# Mutating a minibinder against SarZ

Our target was the HTH-type transcriptional regulator SarZ.

Target sequence: MSSQHPHLTDQLCFAIYNSNRLLNQFYKKSLSPFGLTYTQYLVLLALWEKNGQSLQALGQKLNLASNTLTPLLRRLEDKGLLMRLRPEKDQRQLIVQLTDRGEKLQEEVEKVLNSCLSEVTFFSADKLRDMIKDQQDLAKALKEQN

Starting minibinder: GLTRDELRRYYRNSYNLRAARRNFAFVARVHPSDPVVQRHRRLFERVAGLPDAEAERVVREQFARELAEVEAQ

Here is the predicted structure of the unmutated complex.
């Protein structure tokens, strides 16, 4: 067994911190042609998966408070990518649905992001799936401690 | 009913016939009783048999007129 001191690069906390920082930089560059921030992209991902969701459902899915999510939705609405409506039967709800432009944007963004990511990584689709699963498992374990 | 801001967004995001039909479906689903929805249901029924270019002109002219009315208030 080595008697070396643990290096910063042996620490899980730093690995996650550094990977997140670099991933944010990657998406900032890749999403720049679309005028989207990383967090706006995450909102769109949720809507591309399931359109016509309430603000509450989106917040729960993305782990974002309503006061953080509302300005993001307003900016996306101002860009013409979604609409927000309060149903006549329940004015306390806010329903969020992609416009035609917002729905069509998915293919354009996925082309750019899939191409850029594959050019900078050597990971197979299976490897990426396993990495996502590991991150989901970690998040679940940490959520149970809180 | 639809608020002034909701109507403005509905009209402005309806930049062609496809977008207008899609936006109408959403607005009609969440505000089925609104007078704008009832009027536009009849509008889309009227243009259903027209060539796409003519249907688009009719819908866009009416949407533009109605948006101007909303913005004038």
């Amino acid at each position: 067994m080595s008697s070396q001191h643990p290096h910063l690069t042996d620490q899980l906390c730093f690995a996650i911190y550094n990977s997140n920082r670099l991933l944010n930089q990657f998406y900032k560059k890749s999403l720049s042609p679309f005028g989207l921030t990383y967090t706006q992209y995450l909102v769109l991902l949720a809507l591309w998966e399931k359109n016509g969701q309430s603000l509450q459902a989106l917040g729960q899915k993305l782990n974002l408070a309503s006061n953080t999510l509302t300005p993001l939705l307003r900016r996306l609405e101002d860009k013409g990518l979604l609409m927000r409506l309060r149903p006549e039967k329940d004015q306390r709800q806010l329903i969020v649905q992609l416009t035609d432009r917002g729905e069509k944007l998915q293919e354009e963004v996925e082309k750019v992001l899939n191409s850029c990511l594959s050019e900078v990584t050597f990971f197979s689709a299976d490897k990426l799936r396993d990495m996502i699963k590991d991150q989901q498992d970690l998040a679940k374990a940490l959520k149970e401690q809180n | 009913g639809l608020t002034r801001d909701e109507l403005r967004r509905y009209y402005r995001n309806s930049y062609n016939l496809r977008a207008a039909r899609r936006n109408f479906a959403f607005v009609a689903r969440v505000h089925p009783s609104d007078p704008v929805v009832q009027r536009h249901r009849r509008l889309f029924e009227r243009v259903a048999g027209l060539p796409d270019a003519e249907a688009e002109r009719v819908v866009r002219e009416q949407f533009a007129r109605e948006l101007a009315e909303v913005e004038a208030q």

All the structures and effects I describe are a model's predictions, unverified by experiment.

## R29K

Relative to the starting design, our first incumbent, R29K seemed to leave predicted complex formation unaffected. In the binder's second helix, arginine had hydrogen-bonded to the target's Q97. Lysine kept the charge but made no lasting contact, suggesting that the bond was dispensable. The incumbent stayed.

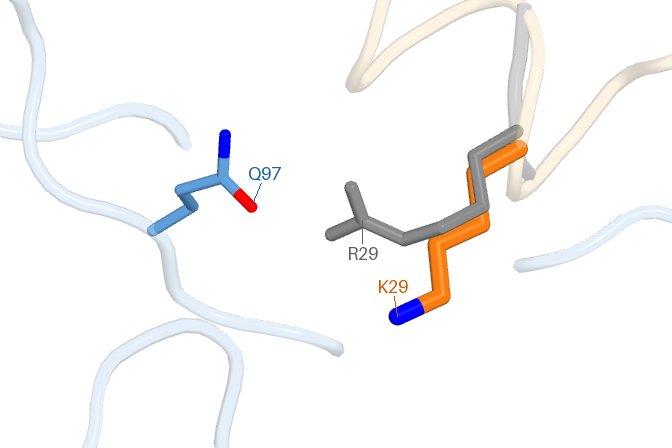
R29K beside the target's Q97, with the old side chain gray, the new one orange and target residues blue. These views use one predicted model apiece and draw its polar contacts as dashes; only those that persist from model to model count as bonds in the text.

## P32G

The predicted binding outcome for P32G, against the incumbent, was a loss. Proline, in the binder's loop after the second helix, had packed against the target's E88. Glycine offered a backbone hydrogen bond instead, which probably could not replace the ring's packing and rigidity.

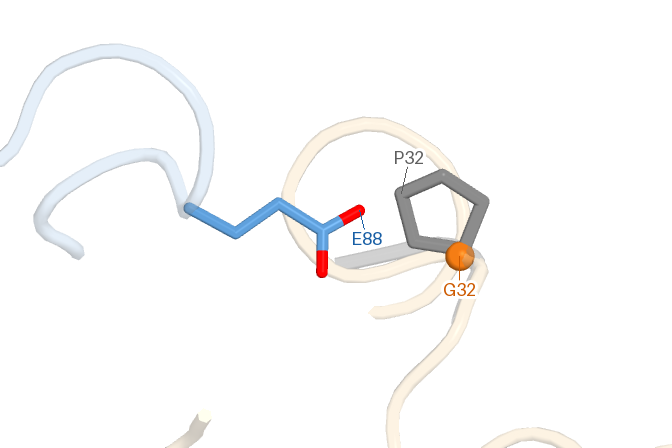
P32G with the target's E88.

## P32H

The P32H variant, modelled with the target, was seemingly a far weaker binder than the incumbent. Histidine also traded the packing on the target's E88 for a hydrogen bond. Both replacements pointed to proline's shape mattering here, though the contacts did not explain why histidine cost more.

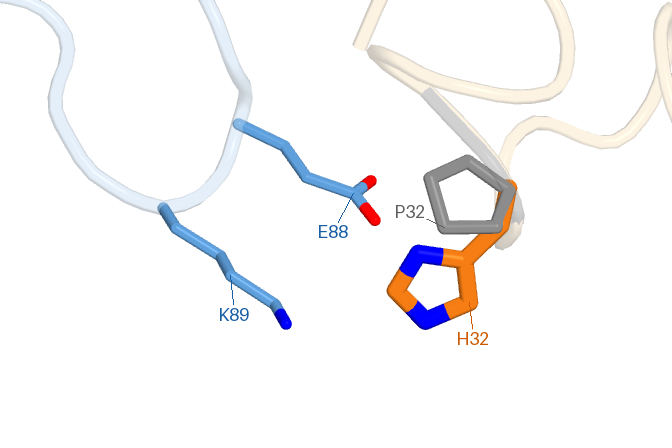
P32H with the target's E88 and K89.

## S33W

Next came S33W, which diminished predicted binding. This loop serine had hydrogen-bonded to the target's E88 through both backbone and side chain. Tryptophan held no steady contact, and the binder's V30 and P32 lost their hold on E88 too. Its bulk may have displaced the loop, and we kept serine.

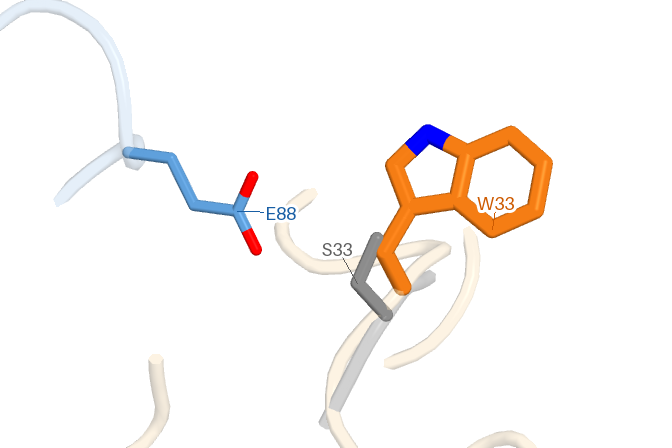
S33W with the target's E88.

## Y15F

Relative to the incumbent, Y15F seemed to disfavor complex formation in the model. Tyrosine, in the loop between the binder's first two helices, had rested against the target's R101. Phenylalanine, lacking only the hydroxyl, did not sustain that contact, which plausibly accounted for the loss.

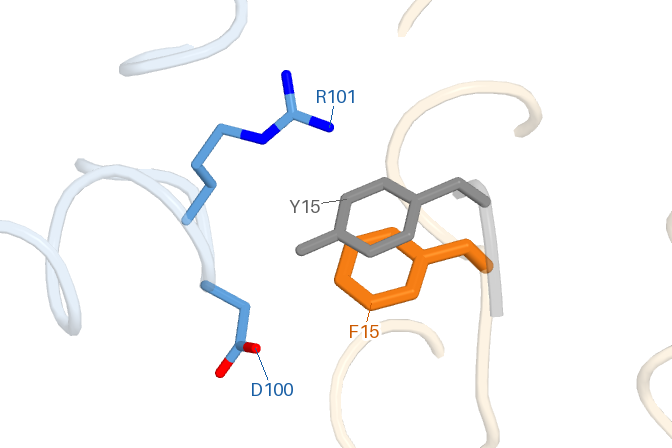
Y15F with the target's D100 and R101.

## F26M

For F26M, the computed binding outcome was a large loss against the incumbent. From the binder's second helix, phenylalanine had packed on the target's strand residues M83, L85, I95 and Q97. Methionine let go of I95, while the binder's A19 gained packing on the target's D100. A flexible chain apparently filled this largely hydrophobic patch less well than a flat ring.

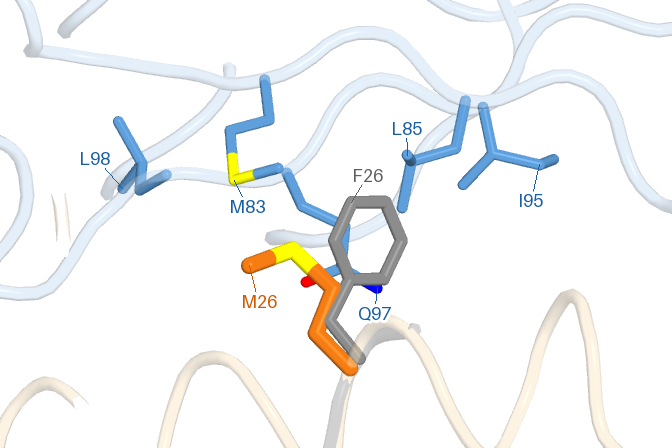
F26M with the target's M83, L85, I95, Q97 and L98.

## F26L

Modelled in complex, the F26L variant looked a far weaker binder than the incumbent. No reliable pose emerged, so I cannot say what leucine touched. It may have been too small to span the target patch that phenylalanine covered.

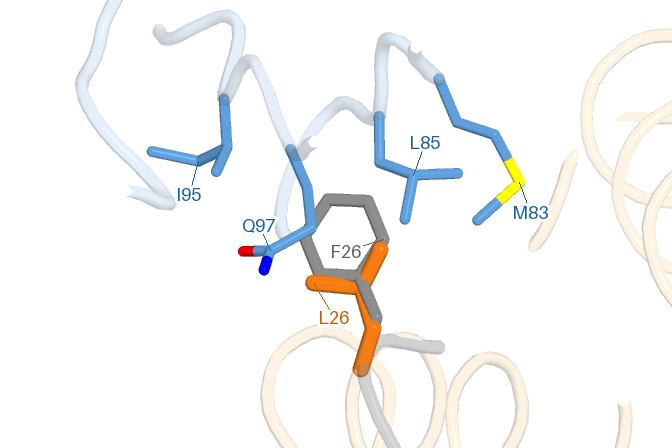
F26L with the target's M83, L85, I95 and Q97.

## F26I

We then examined F26I, and predicted binding was greatly diminished. Again the model could not place the binder with confidence. Hydrophobicity alone seemed insufficient at this position, and phenylalanine stayed.

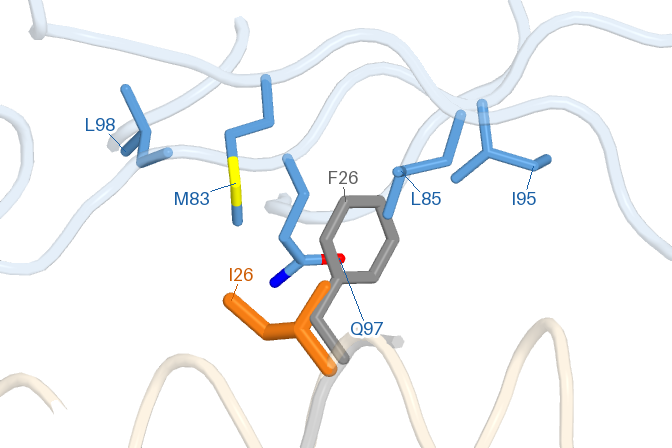
F26I with the target's M83, L85, I95, Q97 and L98.

## A19L

Compared with the incumbent, A19L was predicted to disfavor complex formation. Alanine, in the second helix, had only grazed the target's D100. Leucine packed against it, and the binder's N13 reached the target's M83. But the binder's Y15 lost its packing on the target's R101, R22 its packing on D100, and R29 its bond to Q97. I would infer that the added bulk shifted the fit.

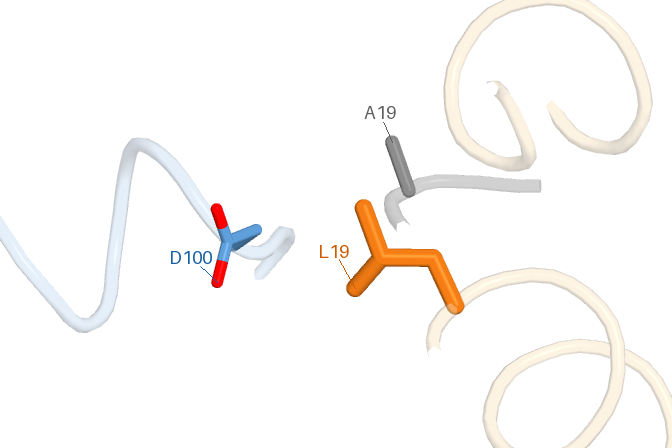
A19L with the target's D100.

## R29S

The predicted binding outcome for R29S was a wash, so the incumbent stood. Like lysine, serine gave up the hydrogen bond to the target's Q97 and found no stable substitute. Neither length nor charge appeared important at this binder position.

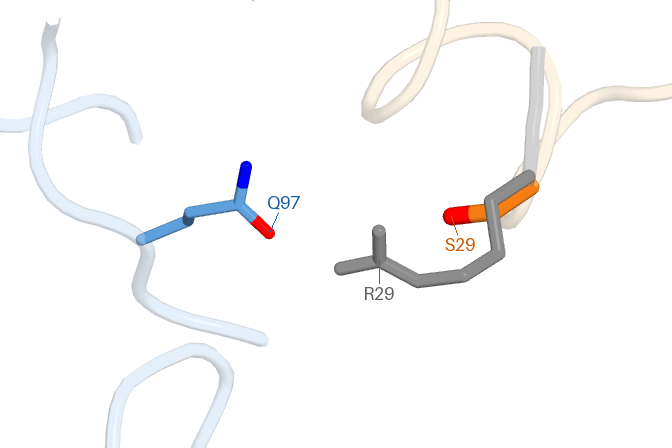
R29S with the target's Q97.

## E6M

In the modelled complex, the E6M variant was seemingly a weaker binder than the incumbent. Glutamate, in the first helix, had packed on the target's L85 and hydrogen-bonded to the backbone of its R86. Methionine preserved only the packing, so losing the polar tip was a likely cause.

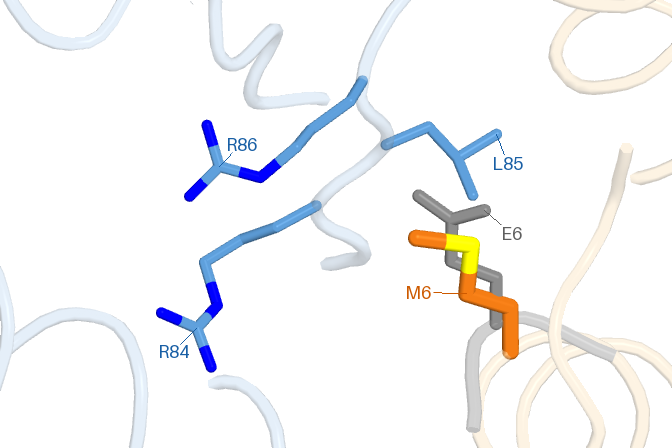
E6M with the target's R84, L85 and R86.

## R18L

The next step, R18L, diminished predicted binding. This second-helix arginine had packed and formed a salt bridge with the target's D100, while lying near the like-charged K104. Leucine merely brushed K104, and the binder's V27 came off the target's L85. Relieving any repulsion apparently did not repay those losses.

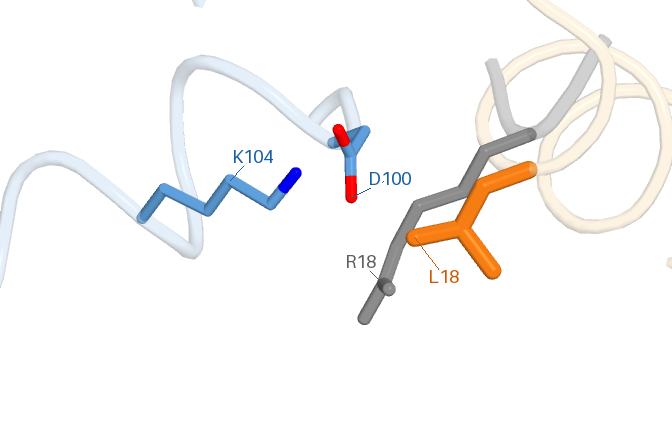
R18L with the target's D100 and K104.

## V30L

Relative to the incumbent, V30L seemed to favor complex formation in the model. At the end of the second helix, valine had packed on the target's L85 and P87, with a backbone-to-backbone hydrogen bond to E88. Leucine kept all of that and also reached the target's I95, presumably burying more hydrophobic surface. This variant became the incumbent.

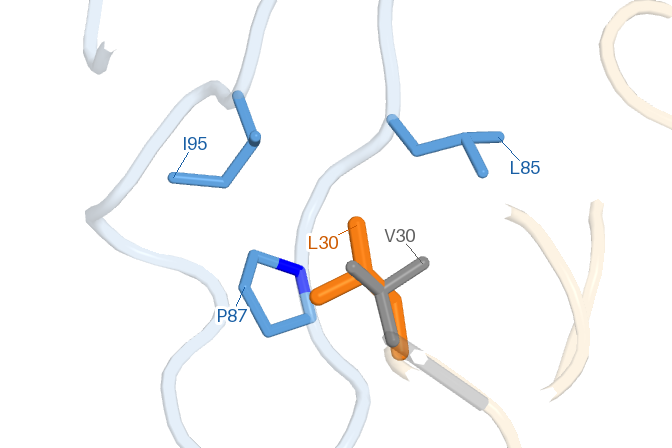
V30L with the target's L85, P87 and I95.

## H31R

With the V30L design as the point of comparison, the predicted binding outcome for H31R was a gain. This loop histidine had hydrogen-bonded to the backbone of the target's R86 and packed on its E88. Arginine did both and added packing on L85, probably thanks to its longer chain. The incumbent now carried both mutations.

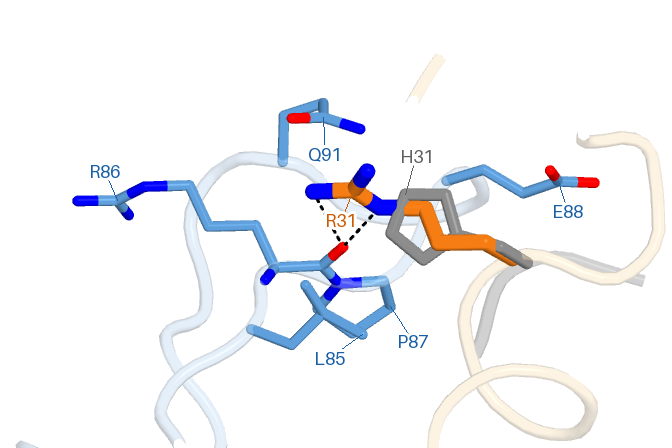
H31R with the target's L85, R86, P87, E88 and Q91.

## L30R

The L30R variant was modelled as a far weaker binder than this incumbent. Arginine retained the packing on the target's L85, P87 and I95 and the backbone bond to E88, so the contacts alone did not explain the drop. Pressing a charge against a nonpolar surface may have been costly. We kept leucine.

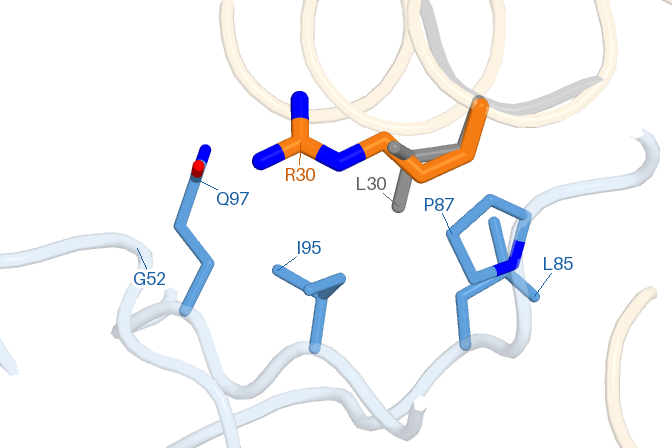
L30R with the target's G52, L85, P87, I95 and Q97.

## F26L, alongside V30L and H31R

We examined F26L on the updated incumbent, and predicted binding was diminished. This time there was a pose to inspect: leucine touched the target's M83 and Q97 but no longer L85 or I95. The binder's N23 also left the target's M83, and V27 left L85. That suggested the ring helped seat the surrounding helix.

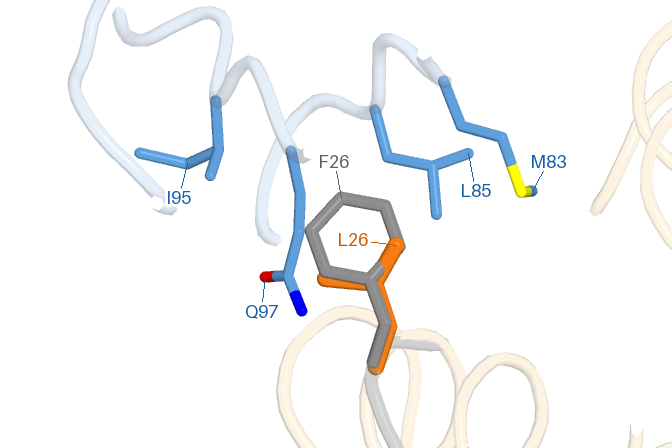
F26L with the target's M83, L85, I95 and Q97.

## Y15W

Relative to the incumbent, Y15W seemed to leave predicted complex formation unaffected. In this background, tyrosine both packed on the target's R101 and hydrogen-bonded to its D100. Tryptophan kept only the packing. Since phenylalanine had earlier lost that packing and fared worse, R101 looked like the more important partner. Tyrosine stayed.

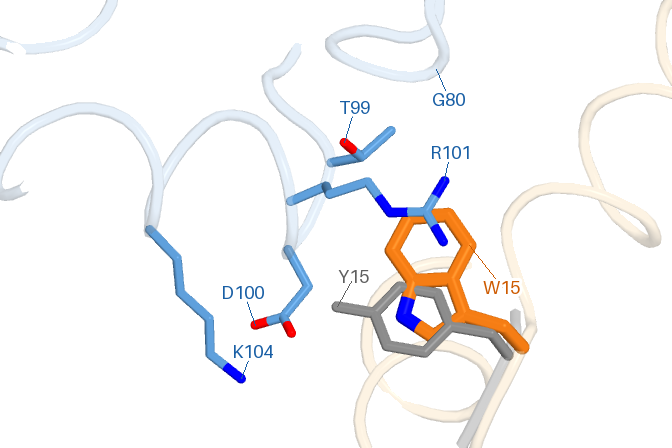
Y15W with the target's G80, T99, D100, R101 and K104.

## The resulting design

The best design carried V30L and H31R. It was predicted to bind far better than the start, with a confidently modelled interface.

Final sequence: GLTRDELRRYYRNSYNLRAARRNFAFVARLRPSDPVVQRHRRLFERVAGLPDAEAERVVREQFARELAEVEAQ

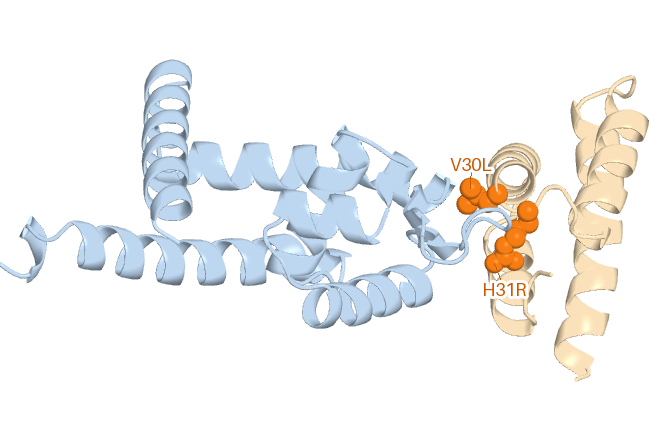
The whole final complex, with the target pale blue, the binder pale orange and side chains that differ from the start as orange spheres.

## What SarZ wanted from a binder

So what should you take away? The predictions favored thorough coverage of the target's patch around M83, L85, P87 and I95. That meant phenylalanine at binder position 26, where every aliphatic substitute fell short, and leucine at 30, where valine reached less far and arginine was costly.

Against the target's R86 to E88 loop, they favored arginine at binder position 31, proline at 32 and a small, hydrogen-bonding serine at 33. Glutamate beat methionine at 6, although its backbone bond was absent from the final model.

Around the target's D100 and R101, they favored a salt-bridging arginine at binder position 18, a small residue at 19, and tyrosine or tryptophan at 15. The binder's R9 and R22 formed salt bridges too, with the target's E77 and D78 and with its E103 respectively, but were never varied. Position 29 was forgiving.

The things to avoid, on these predictions, were giving up the rings at binder positions 26 and 32, adding bulk at 19 or 33, and putting charge on the target's hydrophobic patch. The mutations that helped kept their existing contacts and extended onto nearby nonpolar surface.